Antibody Fv design against a Mycobacteriaceae anti-sigma factor antagonist

Target, the anti-sigma factor antagonist (residues cited without a prefix): MNLILDLDATARSATLRIDGDLDFATTRELTATVTELLRDQPALRHLHLDFADLTFCDSVGLSGLLLVRRRTARVGIQLHLANRPGHLERILDVTGILEHLTSRPEVTTRRGPGQADEGTG

Starting Fv (heavy chain H: and light chain L:, each numbered sequentially): VH: EVQLQQSGPELVRPGASMKISCKASGYTFTRHDMNWVKQSHGKNLEWIGLILPIVGKASYNQKFKGKATLTVDKSSSTAYMELLSLTSEDSAVYYCARDPDNMNDLDGGGYWGQGTTLTVSS VL: QAVVTQESALTTSPGETVTLTCRSSTGAITDGYYANWVQEKPDHLFTGLIGGTSNRNPGVPARFSGSLIGDKAALTITGAQTEDEAIYFCALGKGSKEVFGGGTKLTVL

All structures and binding effects are computed predictions, not measurements.

1. H:D101→L + L:G95→R has the predicted consequence of strengthening binding. In CDR-L3, glycine only grazes the target helix, whereas arginine forms a salt bridge with E89 and packs against D93, despite the nearby like charge of R84. In CDR-H3, H:101 merely brushes R90 before and after. Elsewhere, H:N104 gains contact with T55 and L:Y34 a hydrogen bond to R90. The arginine plausibly suits this acidic patch, but neither replacement is isolated here. The pair is carried forward as the running best.

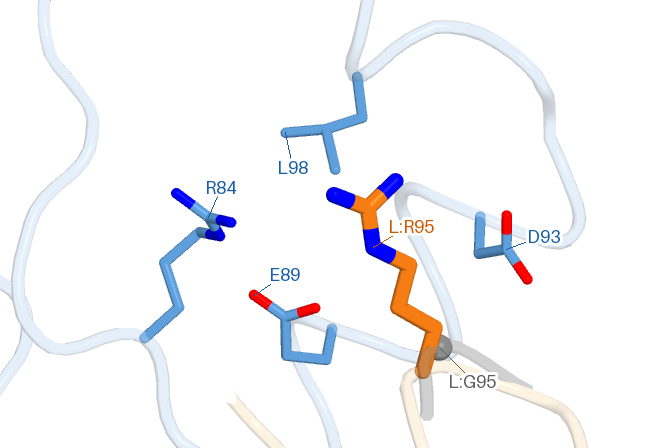
L:G95→R beside R84, E89, D93 and L98, with the old side chain gray, the new one orange and target residues blue. Dashes in these pictures mark polar contacts in a single prediction; the text counts only contacts that most of the models share.

2. With H:D33→S, the modelled grip on the target loosens sharply. The CDR-H1 aspartate forms a salt bridge with R90, while the serine variant has no reliable pose. A neutral hydroxyl probably cannot stand in for a carboxylate against this arginine.

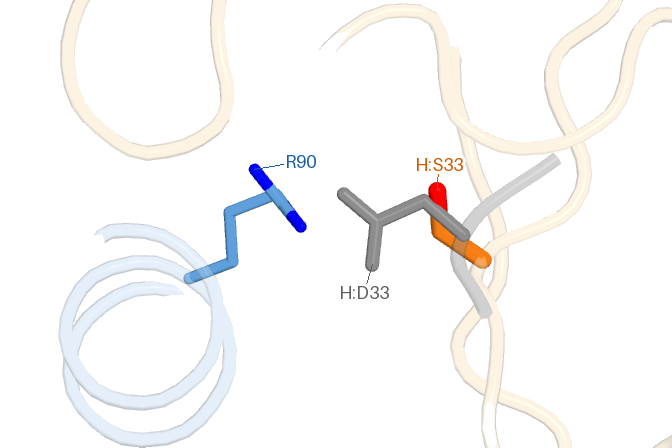
H:D33→S and target R90.

3. H:L52→N likely makes a far poorer binder than the running best. This CDR-H2 leucine rests against R90, I91 and V94 on the helix, and with asparagine the complex cannot be placed with confidence. A polar amide is presumably a poor match for this largely nonpolar surface.

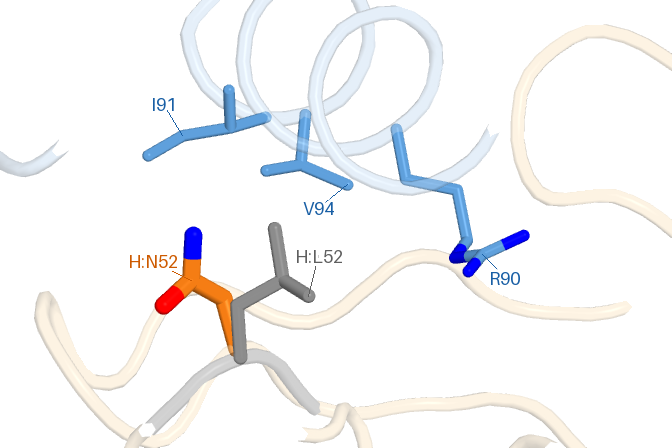
H:L52→N overlaid on the earlier design's pose, with R90, I91 and V94.

4. For L:Y34→E versus the running best, the predicted binding advantage goes to the running best. The CDR-L1 tyrosine hydrogen-bonds to R90, but glutamate makes no persistent contact. Although its charge complements arginine, it may lack the ring's reach and rigidity.

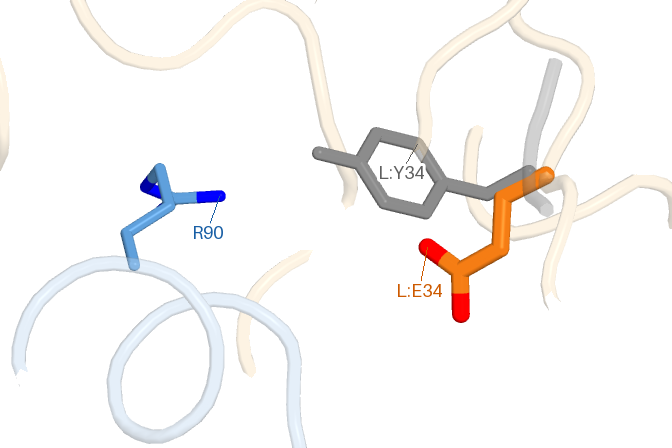
L:Y34→E and target R90.

5. Benchmarked against the running best, H:V55→A ranks far lower for predicted binding. The CDR-H2 valine packs against I91, and the alanine variant has no dependable pose. Valine's branched shape may help to fill the interface or support its own loop.

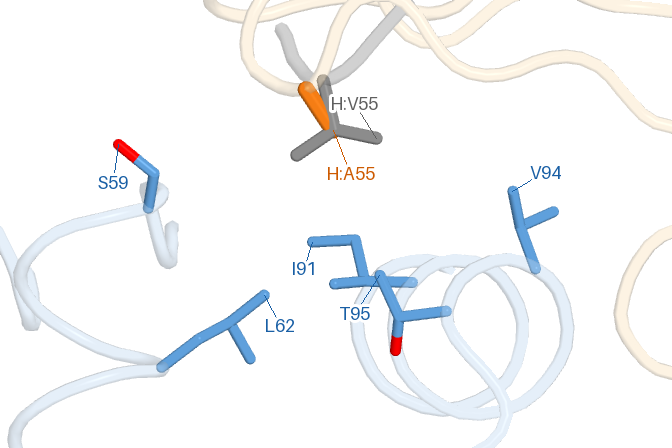
H:V55→A with S59, L62, I91, V94 and T95.

6. H:L52→D + H:D105→K is predicted to weaken binding greatly, and the pose becomes uncertain. H:L52 lies against R90, I91 and V94, whereas H:D105 in CDR-H3 has no lasting contact to lose. A charge on the nonpolar patch is the likelier cause, consistent with candidate 3, although the lysine may contribute.

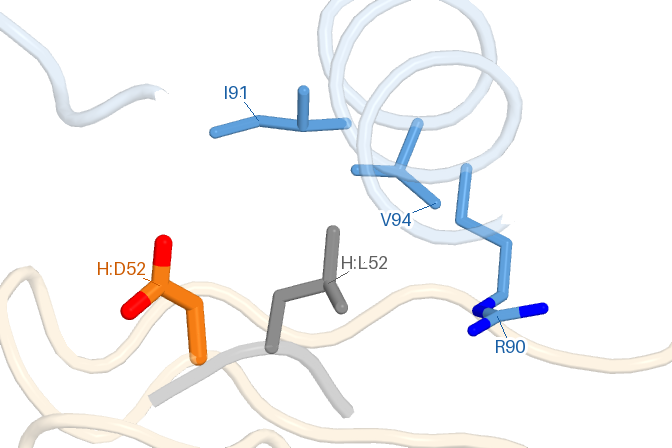
H:L52→D overlaid on the earlier design's pose, with R90, I91 and V94.

7. The predicted grip of the L:R95→N variant is much looser. Asparagine gives up the E89 salt bridge and only skims D93, while the H:V55 contact with I91 and the H:N104 contact with T55 also disappear. This single replacement suggests that a long, positive side chain is valuable here, even with R84 nearby.

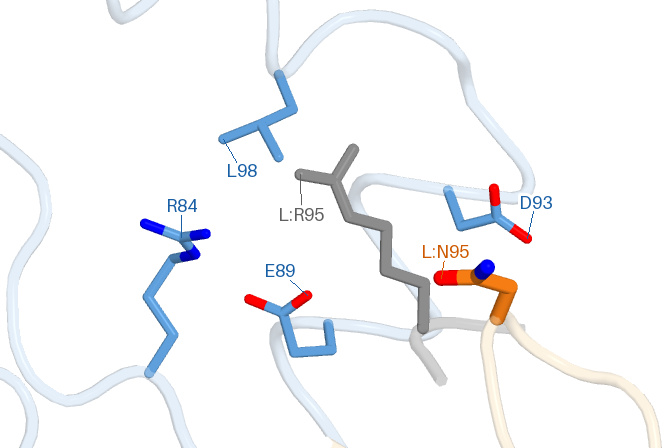
L:R95→N with R84, E89, D93 and L98.

8. H:V55→P is expected to bind far more poorly than the running best. Proline still packs against I91, and H:I54 adds a contact with S59, so the contacts do not explain the decline. Taken with alanine, the result may reflect a need for valine's particular shape within CDR-H2.

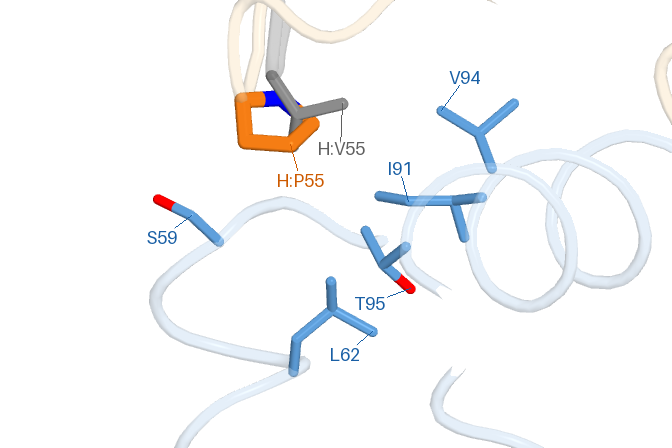
H:V55→P with S59, L62, I91, V94 and T95.

9. H:L101→E versus the running best is roughly a tie in predicted binding. Where leucine brushes R90, glutamate packs against G86 and hydrogen-bonds to its backbone. H:D33 gains a hydrogen bond to H87 and H:M103 contacts T55, but H:N104 loses its packing on T55 and L:Y34 its bond to R90. These shifts may offset one another, and leucine is retained.

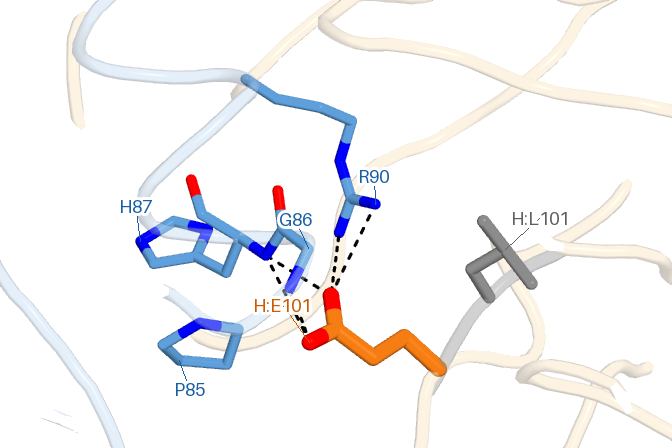
H:L101→E with P85, G86, H87 and R90.

10. Set against the running best, H:N104→I + L:S96→Y ranks far lower for predicted binding and yields no trustworthy pose. H:N104 in CDR-H3 packs against T55 and hydrogen-bonds to its backbone, while L:S96 in CDR-L3 bonds to D93 through both backbone and side chain. Isoleucine has no polar side-chain group and tyrosine may crowd the helix, but their effects cannot be separated.

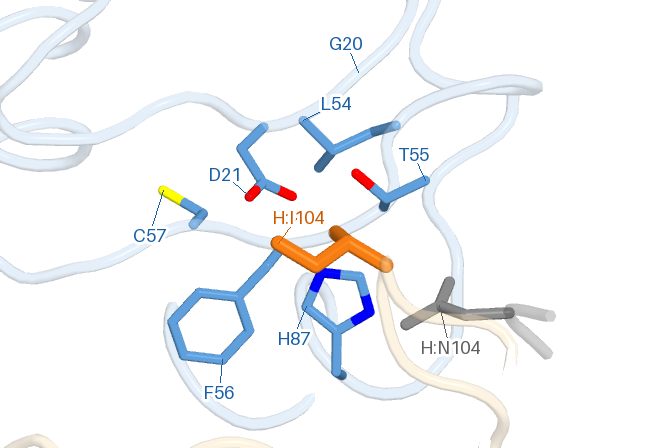
H:N104→I overlaid on the earlier design's pose, with G20, D21, L54, T55, F56, C57 and H87.

11. H:L101→N is predicted to leave binding about the same. Like leucine, asparagine makes only glancing contact with R90. H:V55 loses contact with I91, and L:R95 is no longer close to R84. With glutamate also tolerated, H:101 appears permissive, and the running best is unchanged.

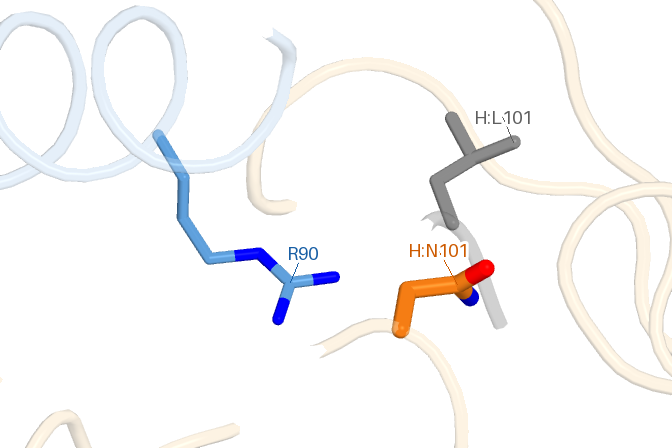
H:L101→N and target R90.

12. With H:I54→V, the modelled grip tightens. Both side chains pack from CDR-H2 against F56 and D58 in a target loop, and neighbouring H:V55 loses its I91 contact. The contacts offer no clear reason for the gain, though the smaller side chain may fit more easily. The result also suggests that the value of H:V55 goes beyond touching I91. This candidate becomes the running best.

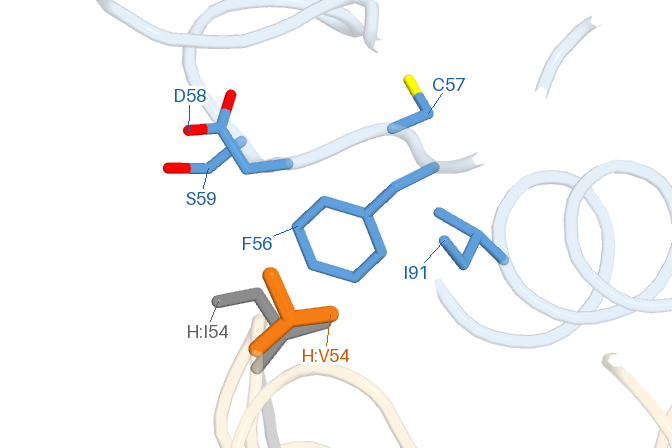
H:I54→V with F56, C57, D58, S59 and I91.

13. H:M103→F likely gives a poorer binder than the running best. Neither side chain at this CDR-H3 position steadily touches the target. However, H:L101, which packs against G86 and R90 in the running best, loses G86. The rigid ring may act indirectly by reshaping the loop.

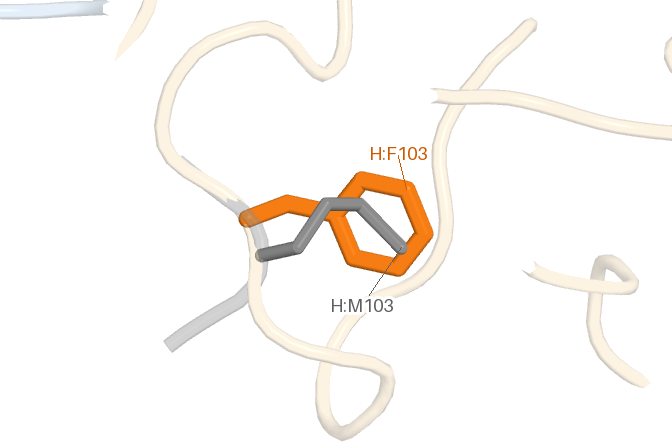
H:M103→F, with no target residue near enough to draw.

14. Between H:L101→S + L:S96→D and the running best, predicted binding strongly favors the running best. The replacements remove the leucine lying against G86 and R90 and the serine bonded to D93, and no convincing pose emerges. Since H:101 tolerated other polar residues, repulsion between the new aspartate and D93 is the more plausible cause, though it is not tested alone.

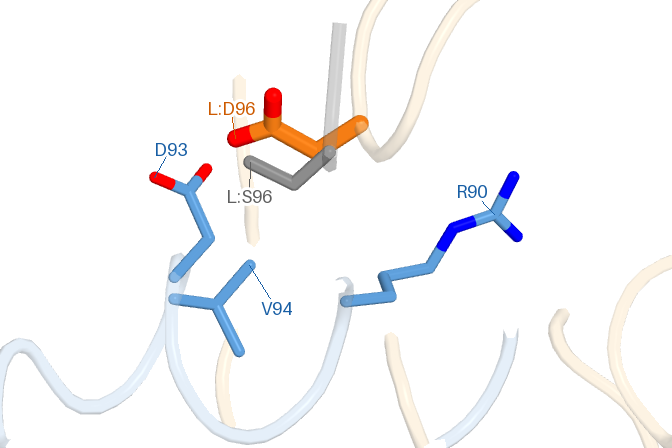
L:S96→D with R90, D93 and V94.

15. Compared with the running best, L:Y33→N ranks lower for predicted binding. Neither residue at this CDR-L1 position holds a target contact, yet H:L50 loses R90 and H:L101 loses both G86 and R90. The tyrosine may support the arrangement of loops around the helix.

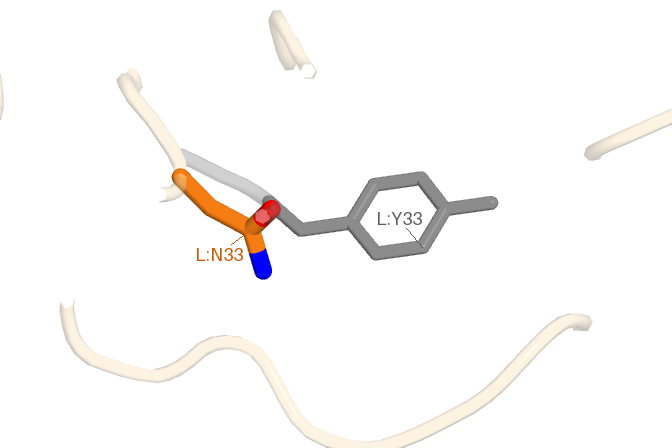
L:Y33→N, with no target residue near enough to draw.

16. H:G108→S is expected to preserve binding at about the same level. This CDR-H3 position makes no consistent target contact with either residue. The salt bridge from L:E98 to R90 disappears without evident cost, suggesting that it is dispensable. The replacement is not carried forward.

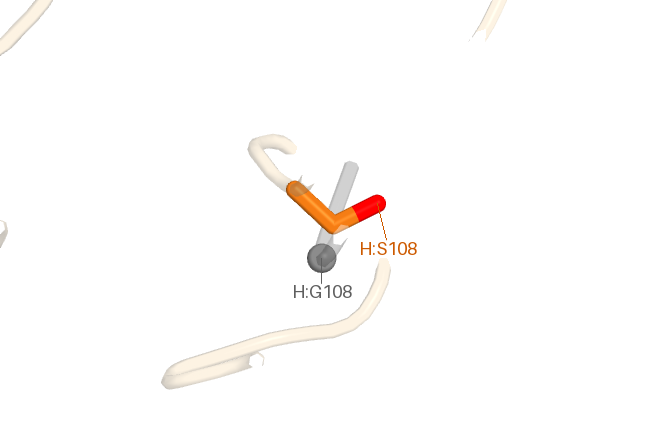
H:G108→S, with no target residue near enough to draw.

The best design overall is candidate 12, which carries H:I54→V + H:D101→L + L:G95→R. Its predicted binding is far better than that of the starting Fv, and its interface is modelled with moderate confidence.

Final Fv: VH: EVQLQQSGPELVRPGASMKISCKASGYTFTRHDMNWVKQSHGKNLEWIGLILPVVGKASYNQKFKGKATLTVDKSSSTAYMELLSLTSEDSAVYYCARDPLNMNDLDGGGYWGQGTTLTVSS VL: QAVVTQESALTTSPGETVTLTCRSSTGAITDGYYANWVQEKPDHLFTGLIGGTSNRNPGVPARFSGSLIGDKAALTITGAQTEDEAIYFCALGKRSKEVFGGGTKLTVL

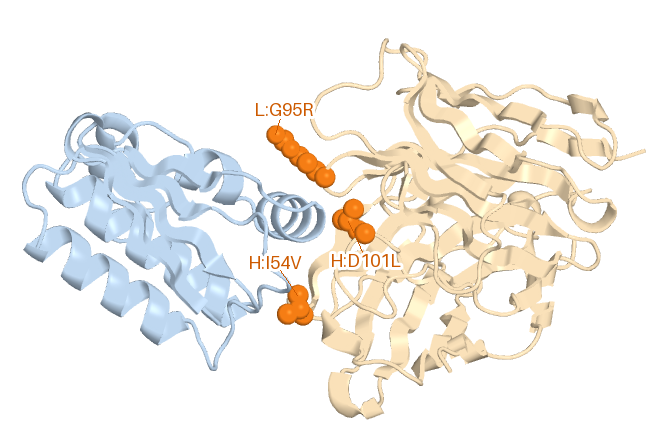
The final complex, with the target pale blue, the binder pale orange and side chains that differ from the start as orange spheres.

The predictions favor a binder centred on the target helix around R90. That arginine pairs with the acidic H:D33, H:D99 and L:E98, hydrogen-bonds to L:Y34, and is flanked by H:L50, H:L52 and H:L101. The aspartate at H:33 and the tyrosine at L:34 both fare better than their tested alternatives. The helix's acidic residues favor a long cation at L:95 for E89 and, apparently, a small hydrogen-bonding residue at L:96 for D93. Its nonpolar I91 and V94 favor leucine at H:52, with H:K57 lying against V94 and T95. In the target's loops, H:R31 pairs with D21 and packs against F56, while valine is preferred to isoleucine at H:54.

The models argue against polar residues at H:52, alanine or proline at H:55 and, less certainly, bulky or acidic residues at L:96. H:101 and H:108 appear to allow some variation, but H:M103 and L:Y33 are best retained, since replacing either weakens predicted binding even though neither steadily touches the target.